Interviewer: What is the target?

Designer: A nuclear transport factor 2 family protein from Actinomycetes, possibly just one domain of it.

Interviewer: The binder is an 80-residue minibinder, and these are the sequences.

Target: MTFTLSELADRAEIEDALHAYAQAQDQDKWQLFDRVFSGDSVIELKGLPVPPLNAEAMRGFLQDFNRTRVTGQHLITNTLIELNGDEARSVSEVFHLTLQTTEQEGVLKRSRGGSLYADAWSRTEDGWRITHRVVTQKHLDESEVEYSPELLQTISAGAGIDWFTVDLKNGGLA

Starting binder: MSRREKLMKELFDYFMKLMDLKDDGDEDGLEEVIEDLMDYLEDNVDDEDIDLVEKQIKFFGNFYGFNNDRLLEVVEKFRR

Modelled complex:
Amino acid sequence: MTFTLSELADRAEIEDALHAYAQAQDQDKWQLFDRVFSGDSVIELKGLPVPPLNAEAMRGFLQDFNRTRVTGQHLITNTLIELNGDEARSVSEVFHLTLQTTEQEGVLKRSRGGSLYADAWSRTEDGWRITHRVVTQKHLDESEVEYSPELLQTISAGAGIDWFTVDLKNGGLA
Amino acid sequence: MSRREKLMKELFDYFMKLMDLKDDGDEDGLEEVIEDLMDYLEDNVDDEDIDLVEKQIKFFGNFYGFNNDRLLEVVEKFRR
Repeated sequence: MTFTLSELADRAEIEDALHAYAQAQDQDKWQLFDRVFSGDSVIELKGLPVPPLNAEAMRGFLQDFNRTRVTGQHLITNTLIELNGDEARSVSEVFHLTLQTTEQEGVLKRSRGGSLYADAWSRTEDGWRITHRVVTQKHLDESEVEYSPELLQTISAGAGIDWFTVDLKNGGLA
Repeated sequence: MSRREKLMKELFDYFMKLMDLKDDGDEDGLEEVIEDLMDYLEDNVDDEDIDLVEKQIKFFGNFYGFNNDRLLEVVEKFRR
């Protein structure tokens, strides 16, 4: 398969937006989230007792989750992209791990899971945007884990570093 | 919007409001919204909805890490 330069640019932009979604969440860099979805996008969390959400509601849903999150990772992998002019579709396998505080000092709730993101995209004046996302949870494993005070301090130190201020498409530090 | 979709949306909005009040430390507002939600459930939930309502209450309690015992007691009153 041979891609044109235009197609390579489109694919790179779509992949960057997928990573921006994950980084927005994992690093609490919510400005990145604002560049991912179209204004009237629909996000479905299939099989969960959550209504379809627009981007604003999804942002709030995740920001509230992050209030007790010590750290987290979402790894967007194995992405396949189908371009069709100003429309596109993608599927990604997403592995995630999060640590949340509990009421018991030194005990964290560890959630590990995998999900599929099936995304529809449109090219807008501001770039590619997701118009519809369906998230399917494939597996989820939750357990309690005990971390030493020293390790907790080490993990928490990374969350306080404000070195990631780049607007991925516009560049520059603010 | 179906009746179940509308119910799920209303409950979602209640939970988002609860989380905002909890984050602000507004204890009086939190209690008021909990009471409003309990009244809403008693007035608007039918036998056919109760399993969905219970799943949603449990999901949000686990997901956000807040105590939902009072809301689950309301659900148990609809069951026998």

Where do they meet?

Designer: The binder's first and third helices face a hydrophobic target loop, L48 to L53, and a helix bearing F61, D64, F65 and R67, with strand residue K109 nearby. All structures and binding effects here are model predictions, not experimental findings.

Interviewer: Take Q56R. The binder's Q56, in helix 3, rests against target P49 and hydrogen bonds to its backbone.

Designer: Predicted affinity decreases sharply, and no reliable complex emerges. A long, charged arginine may fit poorly against this nonpolar loop. The starting design remains the parent.

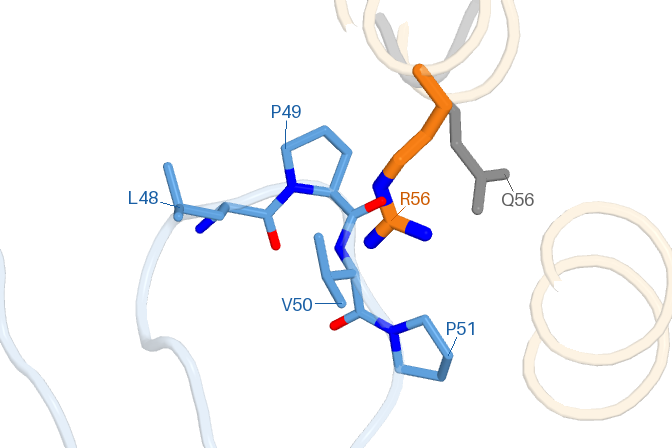
Q56R near target L48 to P51, with the old side chain gray, the new one orange and target residues blue. The close-ups each come from a single predicted structure, whose polar contacts are dashed; the description keeps to bonds found in a majority of the models.

Interviewer: What about F12L? That helix 1 phenylalanine lies against target V50, P51, L53 and F61.

Designer: It is predicted to bind far more weakly, with no convincing placement. Leucine is hydrophobic too, but probably too small to span loop and helix.

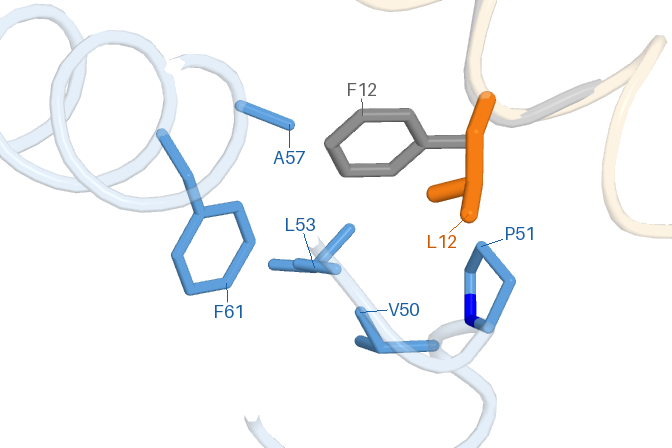
F12L beside target V50, P51, L53 and F61.

Interviewer: And D23Q/K55E/N62D? Binder D23 forms a salt bridge with target R67, K55 touches P49, and N62 hydrogen bonds to K109.

Designer: The calculation strongly disfavors it and leaves the binding mode unresolved. Two positions become acidic while another loses its charge, so no single substitution can be blamed.

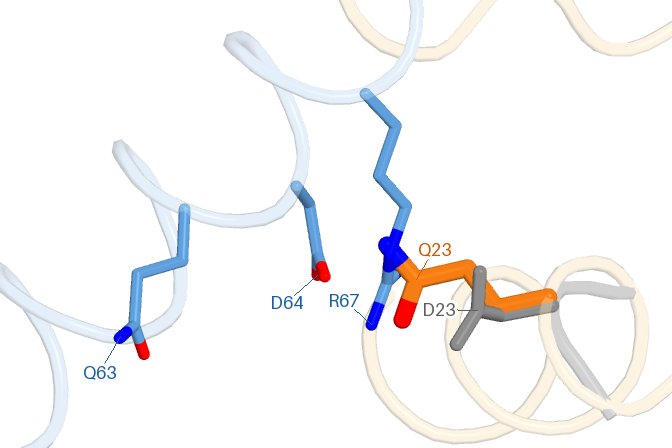
D23Q beside target Q63, D64 and R67.

Interviewer: Next is K55L/F59L/F63I, all in helix 3. K55 meets target P49, F59 covers L48, P49, V50 and F61, and F63 contacts F61 and F65.

Designer: This mutant underperforms badly in silico, without a dependable pose. Trading two rings for smaller side chains may leave gaps, though the effects aren't separable.

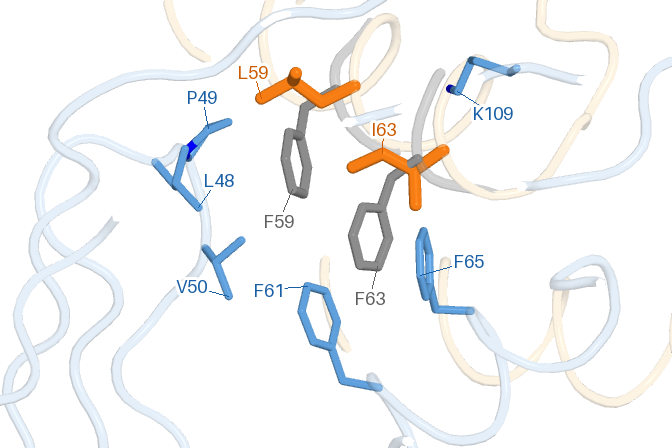
F59L/F63I near target L48, P49, V50, F61 and F65.

Interviewer: What does F59A do alone, replacing the ring that lies between the target's loop and F61?

Designer: It is predicted to diminish binding greatly, and the docking becomes uncertain. A methyl group presumably cannot fill that hydrophobic space.

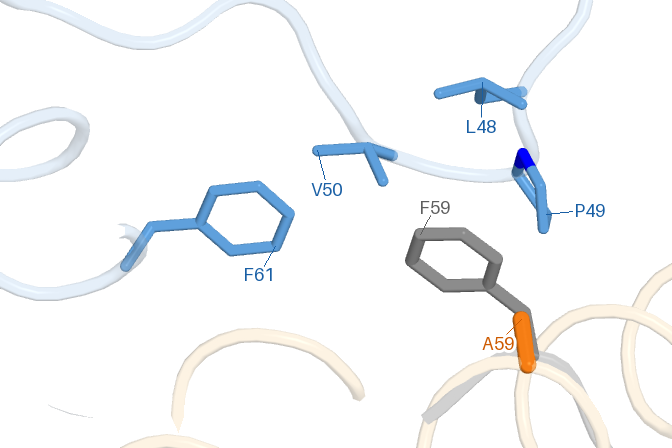
F59A beside target L48, P49, V50 and F61.

Interviewer: F63Y adds a hydroxyl to the ring touching target F61 and F65.

Designer: Predicted affinity decreases steeply, with no trustworthy arrangement. The hydroxyl may crowd those rings or be buried without a hydrogen-bond partner.

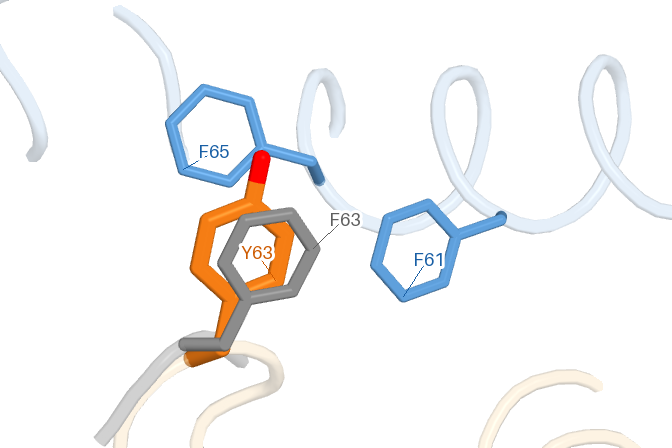
F63Y beside target F61 and F65.

Interviewer: How about F12Y/Q56I/F59H? Both phenylalanines contact the target's loop and F61, while Q56 bonds to the P49 backbone.

Designer: It is heavily disfavored by the calculation, which cannot place it reliably. Added polarity on the hydrophobic patch is a plausible cause, but position 56 changes too.

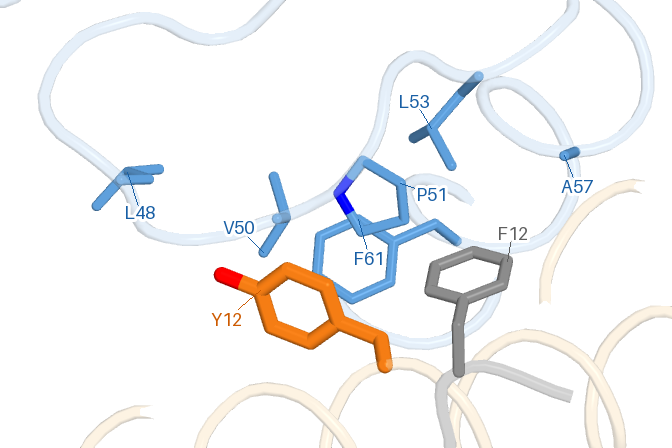
F12Y near target V50, P51, L53 and F61.

Interviewer: Now G65Q. This binder glycine, in the loop after helix 3, makes no lasting contact with the target.

Designer: The mutant is predicted to bind much more tightly and becomes the parent. Glutamine lies against target Q100 and K109. Binder N62 now also hydrogen bonds to E142, and the F63 backbone to Q100. A long, neutral polar side chain seems to extend the interface onto the target's strands.

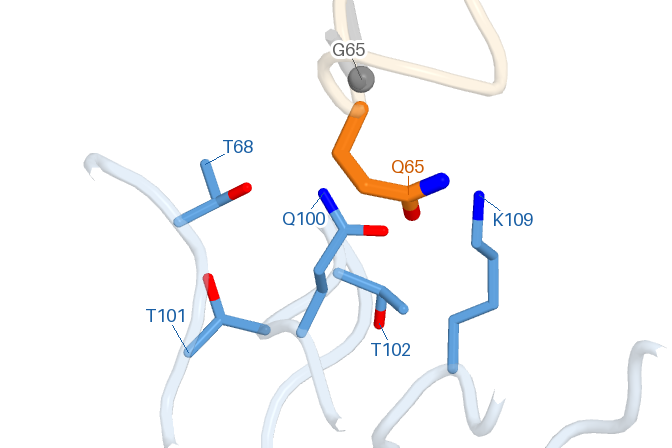
G65Q near target Q100, T101, T102 and K109.

Interviewer: On that parent, consider M19E/K55L/N62H. Binder M19 touches target D64, K55 touches P49, and N62 bonds to K109 and E142.

Designer: It underperforms in silico by a wide margin and has no settled pose. Glutamate could repel D64, and histidine could disrupt the hydrogen bonds, but neither is isolated here.

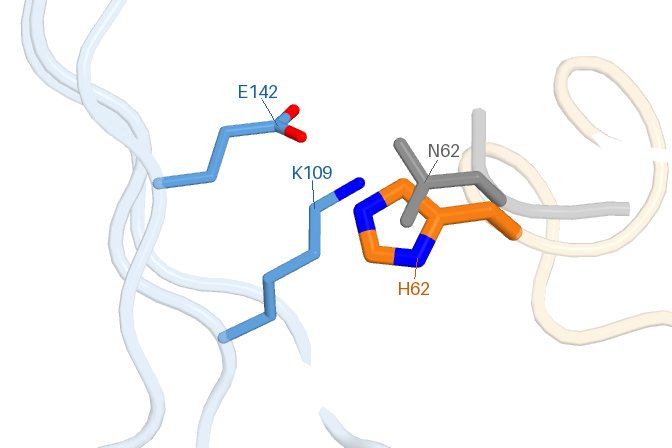
N62H beside target K109 and E142.

Interviewer: And Y64K? The binder's tyrosine leans on target D64 and F65 and hydrogen bonds to the F61 backbone.

Designer: Predicted affinity decreases greatly. Lysine forms a salt bridge with D64 and bonds to its backbone, but the F61 and F65 contacts vanish, and binder F63 and Q65 lose touch with Q100. A new charge pair apparently cannot replace the ring's fit.

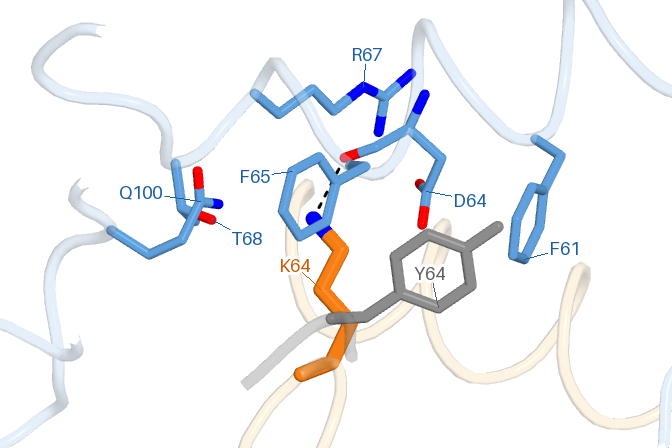
Y64K near target F61, D64, F65 and Q100.

Interviewer: What of N62A, which trims the side chain bonded to target K109 and E142?

Designer: It is predicted to bind far more weakly, and its position on the target is unclear. Alanine cannot make side-chain hydrogen bonds, suggesting that those of asparagine help anchor this edge.

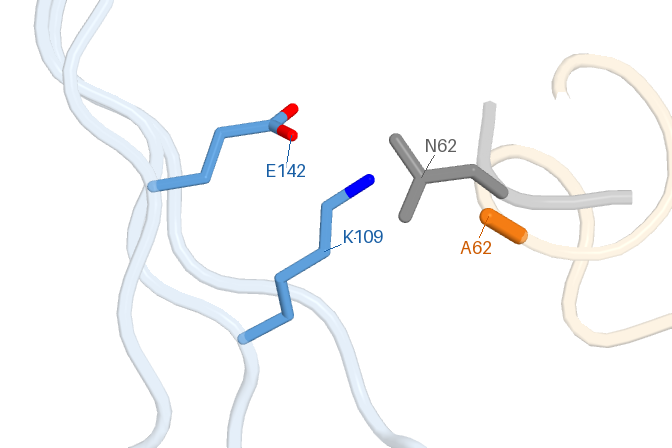
N62A beside target K109 and E142.

Interviewer: Then F12A/Q56M/F63H. F12 spans the target's loop and F61, Q56 bonds to P49, and F63 touches F61 and F65, with its backbone bonded to Q100.

Designer: The calculation disfavors it strongly and finds no credible docking. Losing both phenylalanines is a likely cause, since each resisted a milder change alone. That says little about methionine at 56.

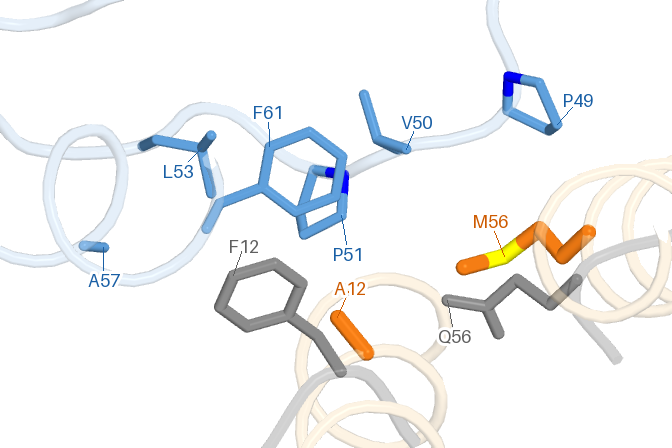
F12A/Q56M near target P49, V50, P51, L53 and F61.

Interviewer: Y64N puts a small amide in place of the ring contacting target F61, D64 and F65.

Designer: This is predicted to diminish binding severely. Asparagine only grazes D64 and F65. Binder Q65 gains a bond to the T101 backbone, but both it and F63 let go of Q100. As with lysine, removing the ring seems to unsettle its neighbors.

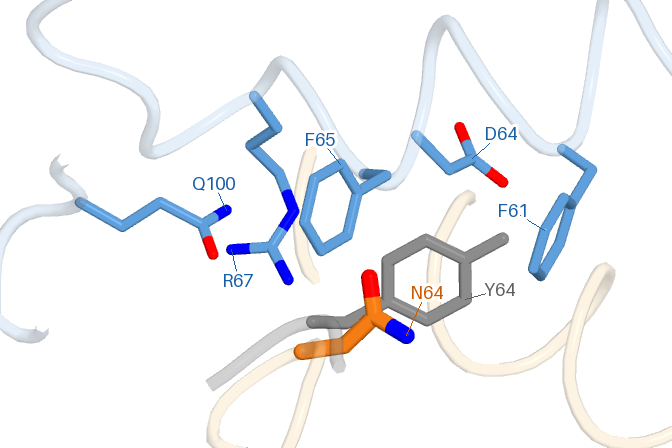
Y64N near target F61, D64, F65 and Q100.

Interviewer: What happens with D20L? Binder D20, in helix 1, sits close to the like charge of target D64.

Designer: It underperforms greatly in silico, yielding no reliable complex. The parent's contacts don't explain that. D20 pairs with target R67 in the starting design, so its charge may still help nearby.

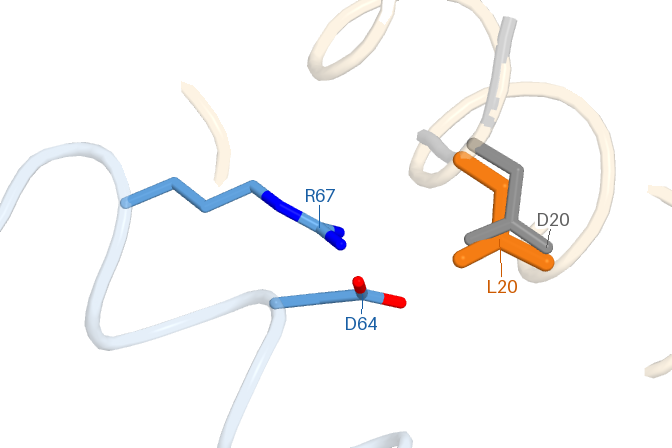
D20L beside target D64 and R67.

Interviewer: And D23L, a helical turn along, where aspartate rests on target R67 and forms a salt bridge?

Designer: It is predicted to boost binding, giving a new parent. Leucine nestles against D64 and R67, and a backbone hydrogen bond to R67 appears. Binder D24 takes over the salt bridge, and M16 reaches D64. Leucine probably suits the nonpolar stems of those charged residues while its neighbor supplies the charge.

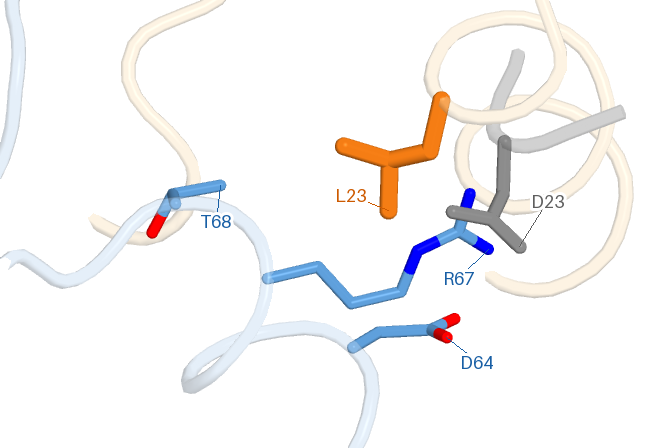
D23L beside target D64, R67 and T68.

Interviewer: What about K9Q/L18V/Q56M? Binder K9 only brushes target P51, L18 has no persistent target contact, and Q56 touches P49 and bonds to its backbone.

Designer: It outperforms the parent in silico and is kept. Q9 settles against P51, V18 stays clear of the target, and M56 contacts P49 without the hydrogen bond. Uncharged side chains may suit these prolines, though no substitution earns individual credit.

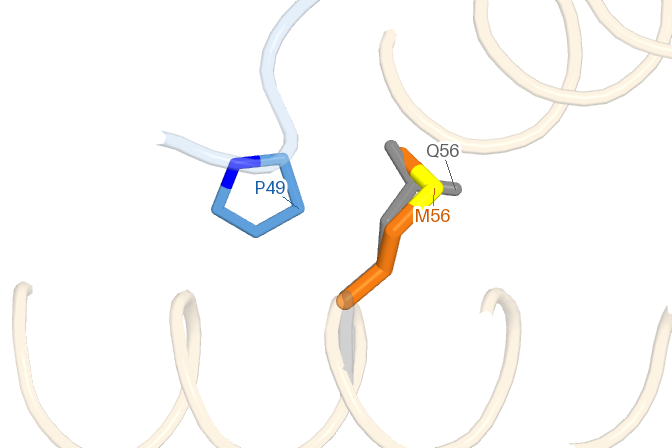
Q56M beside target P49.

Interviewer: Which design comes out best overall?

Designer: That one, carrying K9Q/L18V/D23L/Q56M/G65Q. It is predicted to bind much more tightly than the start, with a confidently modelled interface.

Final binder: MSRREKLMQELFDYFMKVMDLKLDGDEDGLEEVIEDLMDYLEDNVDDEDIDLVEKMIKFFGNFYQFNNDRLLEVVEKFRR

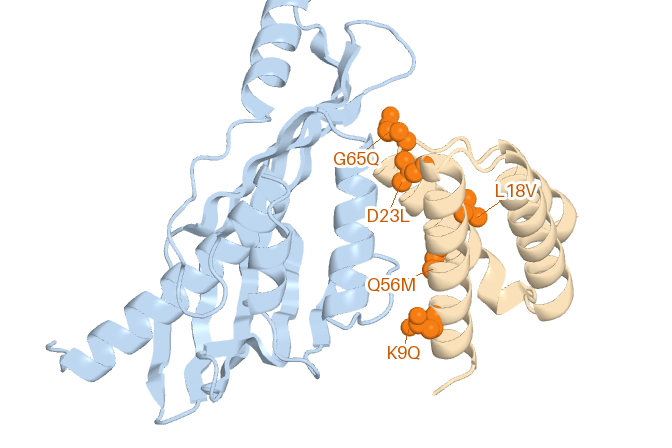
The final complex, with the target pale blue, the binder pale orange and side chains that differ from the start as orange spheres.

Interviewer: So what does this target want from a binder?

Designer: The predictions favor an aromatic core: phenylalanine at binder positions 12, 59 and 63 and tyrosine at 64, covering the target's hydrophobic loop, F61 and F65. Toward the strands, they favor neutral amides, with N62 bonding to K109 and E142, and Q65 against Q100 and K109. Near target R67, they prefer leucine at 23 flanked by aspartates at 20 and 24. Beside the prolines, Q9 and M56 fit as part of a combination.

They disfavor shrinking the aromatics, adding a hydroxyl at 63, placing arginine at 56, stripping the side chains at 20 or 62 of their polar groups, and trading the ring at 64 for a salt bridge.